A phenylalanine near the C-terminus, with a tyrosine beside it, marked the binding site on the target, a bacterial SWIM-type domain-containing protein. The binder was a 67-residue minibinder with two helices. All structures and binding effects described here were computed, not measured.

Target sequence: MPAEFGATPWGRAWVRTIESTSTAGPNALLPRARTLARNTTTVVAAGTGHVEADVAVSGEVCRVRIDLPVWPDETQAEAARLVAKAMAEHRGMAAGDLPDMLEADFRRHAISIAVRLEEQHSGCTCRARPRPCVHILATIYALAQLVDERPALAVELRSATAKVTVAADPDWVVLSDLDPAGFYGD

Starting binder: QTFEERKKEYEEKIKELREEYKEIKEKNKGNLSEADEYELRHIERLIKRYKRLIAKDYNTMMVLKGQ

In silico complex, binder last:
Amino acid sequence: MPAEFGATPWGRAWVRTIESTSTAGPNALLPRARTLARNTTTVVAAGTGHVEADVAVSGEVCRVRIDLPVWPDETQAEAARLVAKAMAEHRGMAAGDLPDMLEADFRRHAISIAVRLEEQHSGCTCRARPRPCVHILATIYALAQLVDERPALAVELRSATAKVTVAADPDWVVLSDLDPAGFYGD
Amino acid sequence: QTFEERKKEYEEKIKELREEYKEIKEKNKGNLSEADEYELRHIERLIKRYKRLIAKDYNTMMVLKGQ
């Protein structure tokens, strides 16, 4: 059965950023972060160098923002070449999908899909310390799940606009800002 | 937009996707091209995503109303 988070190599790259703790043992917040990601974490924006999410908990919404470095120009050029090659080899692939072997090729060329926690610049409206809080962790799980559903997002997050072309998916929906009072009730 | 209005929009989209899925699956008496197989997989992912969004909207509403 496929994993709920990291069902593809693309999403798994993101899961590893928060689960790959070698000698310290598992982060105690991860089970709760997965529960929040499954149930009440909504990614409201995702694109070049940024992710925003709302995490509903305890009668309020925590807002998370994660800023990510984009690839340097040489890396973006190499990524574009690999994408073009993979898409030529997999004609007819659905918009927003990418072959799993392309992720392996990225790793072989040292092109990182995910960003290590220490290189992310994240914040949350909650007061919890230390960081990252459970809401940031939940956002990364929710992001991994979106990437599993649309691998092209993994590339888009790291690309300056217009440098890496992946077929657009007209049916894919990134949730826009919502008016919580109107949507969830006054 | 209310929760019920957005749920209805997503349910209508799911209905359209299910019809498209059925048309592709029955195309050429089940002799599906590689492109058709990619499209069926894509449709399955979209349906799952819309269902997940409905569930998340509902759970969030319950958490906020539980105050």

Initially, the binder's first helix met target F183 and D171, while its second ran from the target's G92 loop, past acidic D97 and E149, to A56 and Y184. Each round mutated the incumbent, the best design so far, and was compared with it.

Round 1 combined Y38→K and R49→K in the second helix, and the modelled interface deteriorated sharply. Y38 had rested on target G92 and M93, which lysine only grazed. Position 49 traded its salt bridge with target E149 for one with D171, the pose shifted, and contacts with target F183 were lost. Neither mutation was kept.

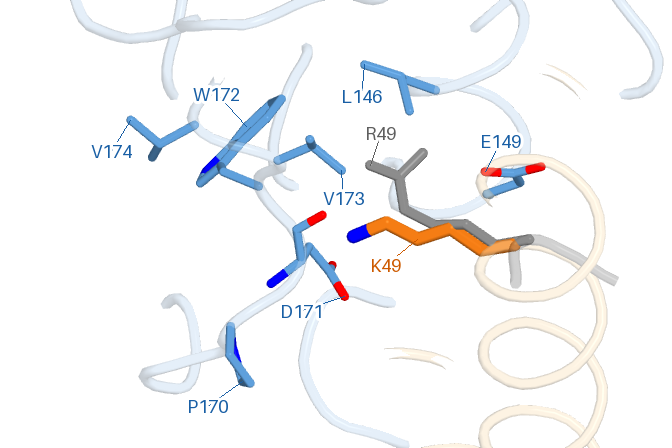
R49→K near target E149, D171 and W172, with the old side chain gray, the new one orange and target residues blue. The close-ups each come from a single predicted structure, whose polar contacts are dashed; some don't hold up in repeat predictions, and the text doesn't count them.

In round 2, E20→K in the first helix improved the modelled interface and was carried forward. The glutamate had no steady contact, whereas lysine brushed target D171, and binder L46 gained packing against target W172. Reversing the charge near an aspartate probably helped.

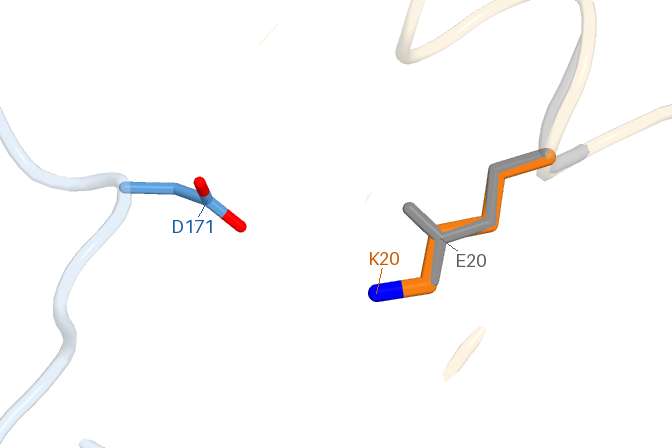
E20→K beside target D171.

With R6→K and T60→I in round 3, the modelled interface deteriorated. Lysine lost the arginine's packing on target F183, while position 60 kept target A56 but exchanged Y184 for T40. The pose shifted and the pair was rejected, their separate effects unresolved.

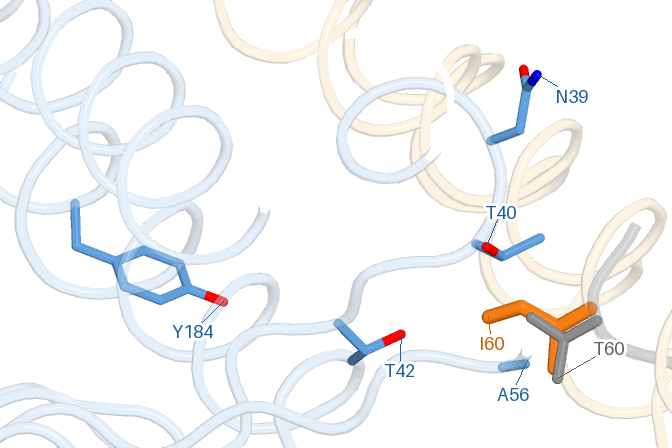
T60→I among target T40, A56 and Y184.

Round 4 tested K20→Q, which made the modelled interface worse. Glutamine lost the light contact with target D171. Lysine stayed, having outperformed both an acidic and a neutral residue, which suggested that its positive charge mattered.

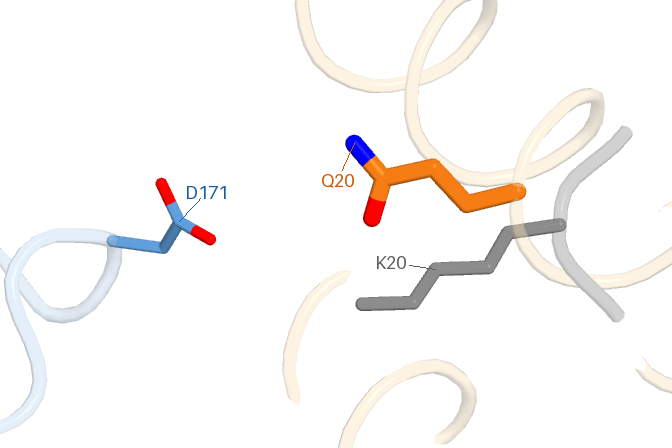
K20→Q beside target D171.

L46→M, in the middle of the second helix, caused the modelled interface to deteriorate in round 5. Leucine had lain against target D171 and W172, but methionine retained only D171. The lost aromatic contact may have been the cost, and leucine was retained.

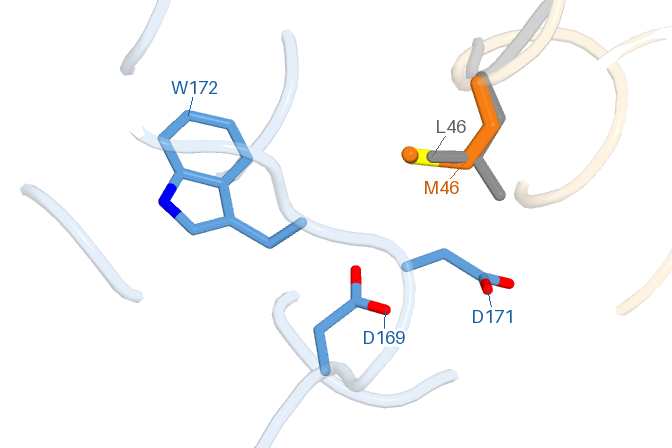
L46→M near target D171 and W172.

Round 6 brought L64→N and K65→E near the binder's C-terminus, and a large deterioration of the modelled interface followed. Leucine had nestled against target G59, E60, V61 and Y184, whereas polar asparagine made only glancing contacts. Glutamate lost the lysine's touch on target Y184, and packing on F183 also fell away. Both were discarded.

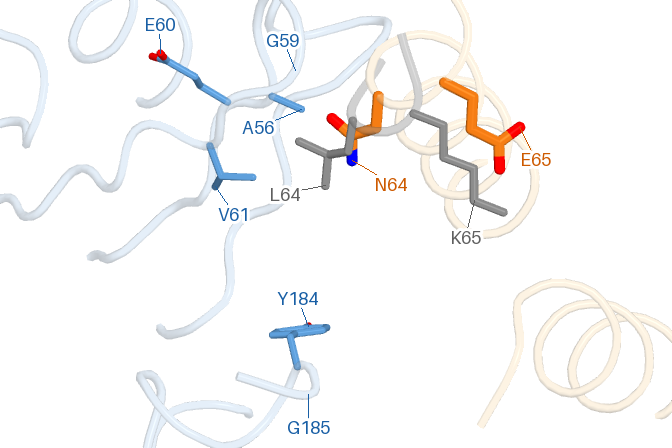
L64→N and K65→E near target G59, E60, V61 and Y184.

In round 7, A35→P and E39→Q improved the modelled interface and entered the incumbent. Proline, which is often tolerated at the start of a helix, packed against target G92 where alanine had just reached it. Position 39 still only skimmed target A94, but shed a negative charge, and binder K20 gained a salt bridge with target D171. The benefit could not be assigned to either mutation.

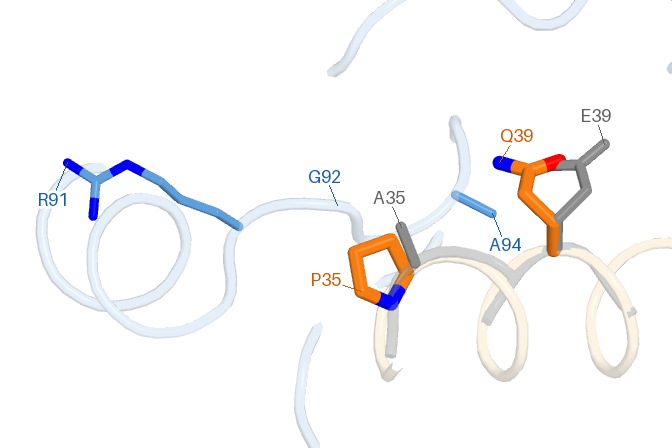
A35→P and E39→Q beside target G92 and A94.

Round 8 joined L46→M, I47→A and T60→I. The modelled interface improved, and all three were adopted. Methionine left target D171 and W172, and position 47 had no steady contact in either form. Isoleucine lay against target T40, A56 and L175, a plausible home for a nonpolar side chain. Binder R41 and V63 gained hydrogen bonds to the target backbone at L98 and G59, although K20 lost its salt bridge. Both L46→M and T60→I had appeared in rejected variants, so their effects may have depended on context.

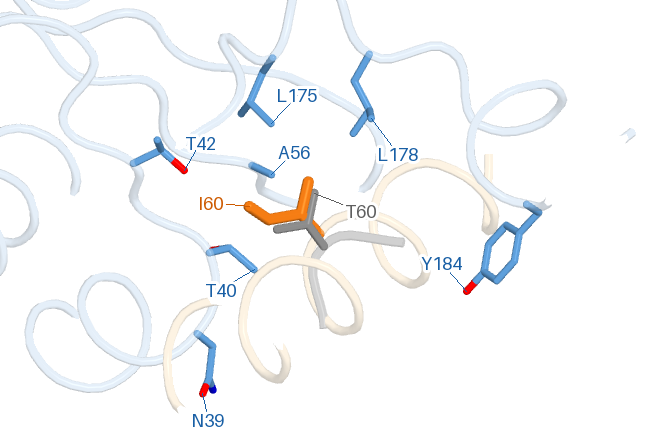
T60→I among target T40, A56, L175 and Y184.

After R45→E, L53→F and K56→M in round 9, the modelled interface deteriorated severely, and all three were dropped. No reliable pose emerged, so new contacts could not be read. R45 had paired with target D97, L53 had grazed D171, and K56 had hydrogen-bonded to the target backbone at A37 and T41. Glutamate and methionine could not be expected to reproduce those polar interactions.

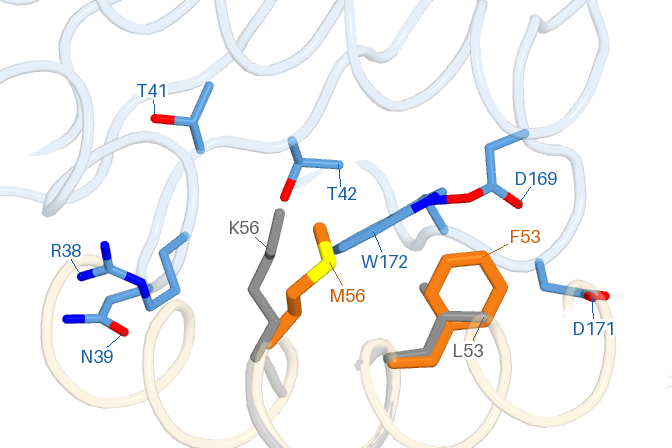
K56→M and L53→F, laid onto the earlier pose, near target R38, T41, D171 and W172.

I60→K, in round 10, left the modelled interface poorer and was rejected. Lysine kept target T40 and A56 and added a hydrogen bond to T42, but lost L175. Nonpolar packing appeared to be worth more here than the new bond.

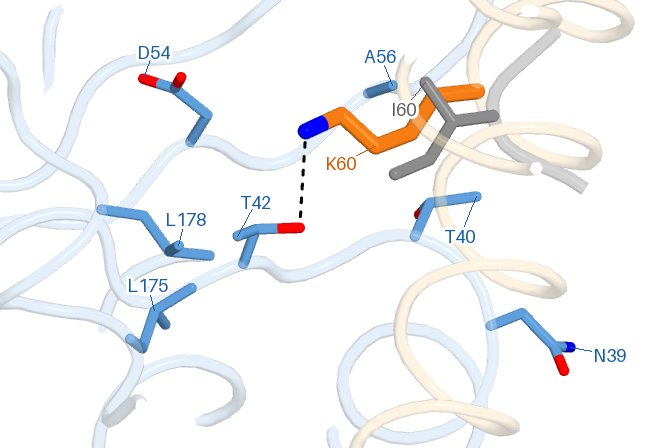
I60→K among target T40, T42, A56 and L175.

Round 11 paired F3→Y with E37→M, and the modelled interface was essentially unchanged. Tyrosine preserved both the packing and the backbone hydrogen bond with target F183, and neither residue at position 37 engaged the target steadily. The incumbent stood.

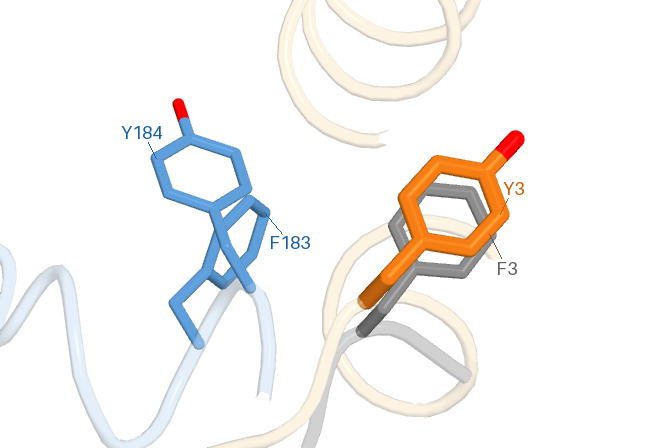
F3→Y beside target F183 and Y184.

Round 12 introduced K56→Y, and the modelled interface deteriorated markedly. Tyrosine kept the hydrogen bond to target A37 and reached R38, N39 and Q145, but lost the bond to T41. The pose shifted, costing packing on target F183, G92 and H90. Lysine was retained, its slender, charged side chain probably better suited to these backbone carbonyls.

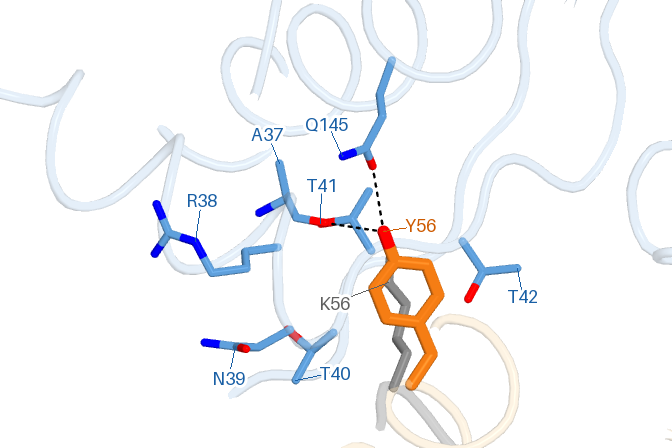
K56→Y among target A37, R38, N39, T41 and Q145.

With H42→F in round 13, the modelled interface worsened, so histidine remained. Phenylalanine kept the packing on target A94 and added V173. The contacts did not explain the decline.

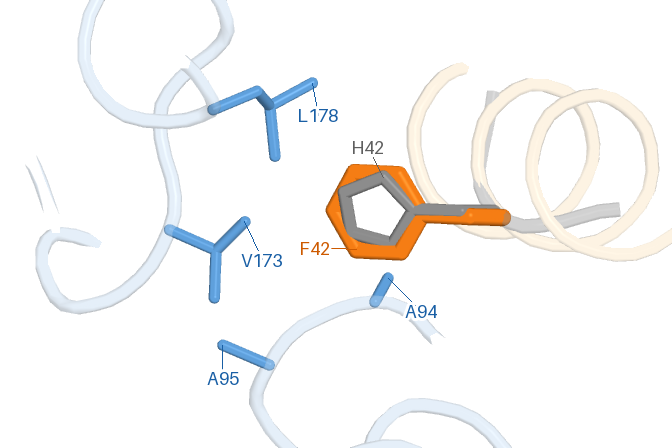
H42→F near target A94 and V173.

R6→T, R45→E and L53→I together produced a steep deterioration of the modelled interface in round 14 and were not kept. The binder adopted a different pose, and these positions lost their respective contacts with target F183, D97 and E149, and D171. As in round 9, glutamate replaced an arginine facing acidic residues, making repulsion a plausible but unisolated cause.

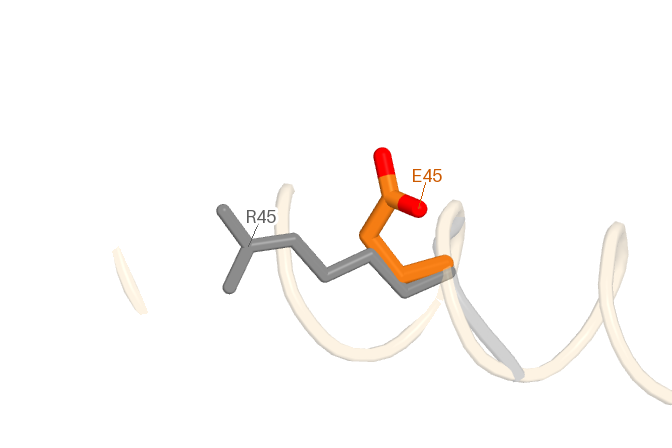
R45→E, with the old binder laid onto the new pose and no target residue close enough to be drawn.

In round 15, T2→H in the N-terminal loop made the modelled interface deteriorate. Threonine had lightly touched target G182 and F183. Histidine packed on G182, but the pose shifted and binder F3 lost its packing on target F183, perhaps because of the added bulk. Threonine stayed.

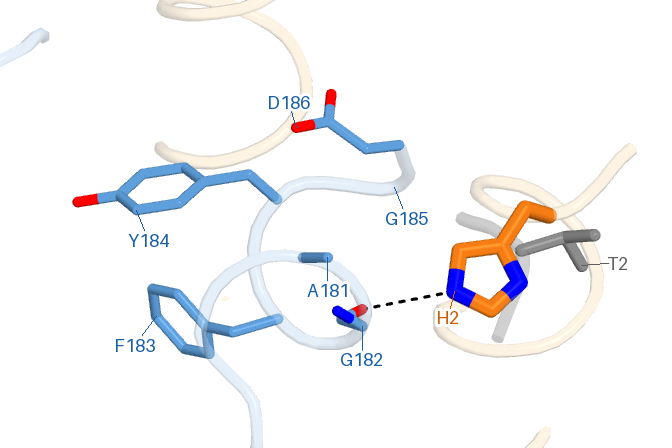
T2→H near target G182 and F183.

Round 16 combined F3→V and R52→K, with little effect on the modelled interface. Valine lost the backbone hydrogen bond but packed against target F183 and Y184. Lysine preserved the arginine's contact with target Q145 and salt bridge with E149. The incumbent was not replaced.

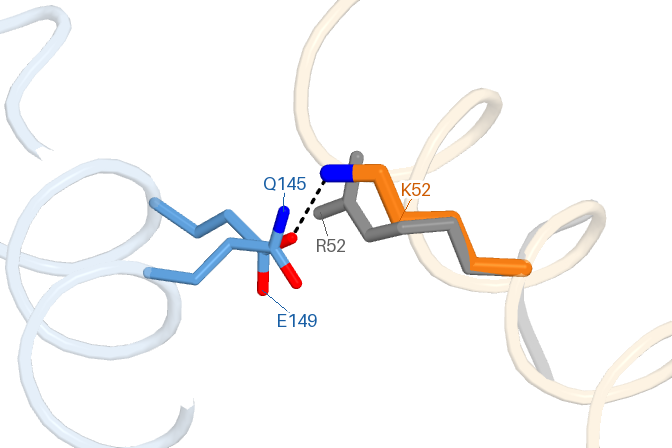
R52→K beside target Q145 and E149.

The modelled interface also held level with K65→A in round 17, which was not adopted. Alanine gave up the packing on target Y184, and binder F3 lost its packing on target F183 as the pose shifted. This tolerance hinted that L64→N had been the costlier mutation in round 6, although glutamate at 65 was never tested alone.

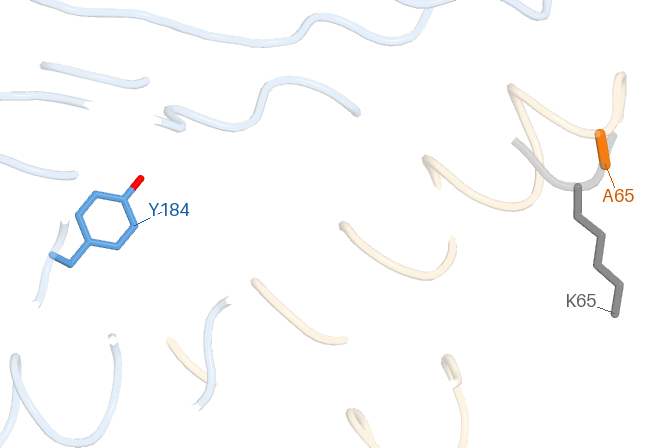
K65→A beside target Y184.

The best design was the incumbent from round 8, carrying E20→K, A35→P, E39→Q, L46→M, I47→A and T60→I. Its modelled interface was confidently predicted and greatly improved over the start.

Final binder: QTFEERKKEYEEKIKELREKYKEIKEKNKGNLSEPDEYQLRHIERMAKRYKRLIAKDYNIMMVLKGQ

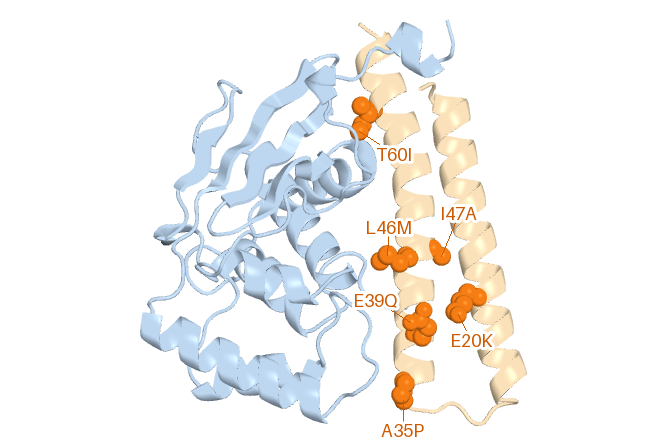
The final complex, with the target pale blue, the binder pale orange and side chains that differ from the start as orange spheres.

Overall, the predictions favored a binder with positive charges along the middle of its second helix and packing at both ends. Binder R41, R45, R49 and R52 paired with target D97, D100 and E149, with lysine tolerated at 52. Lysine was preferred at 56, against the target backbone at A37 and T41, and at 20, near target D171. Nonpolar I60, M61, V63 and L64 covered the target surface around A56, V61, L175 and Y184, while P35, Y38 and H42 met the target's H90–A94 loop. Target F183 was held by binder R6 and by position 3, which accepted phenylalanine, tyrosine or valine.

The predictions disfavored tyrosine at binder position 56, lysine at 60, phenylalanine at 42 and histidine at 2, even though each made new contacts. Glutamate at 45, asparagine at 64 and replacements of R6, Y38 or R49 also appeared worth avoiding, though these were tested only alongside other mutations.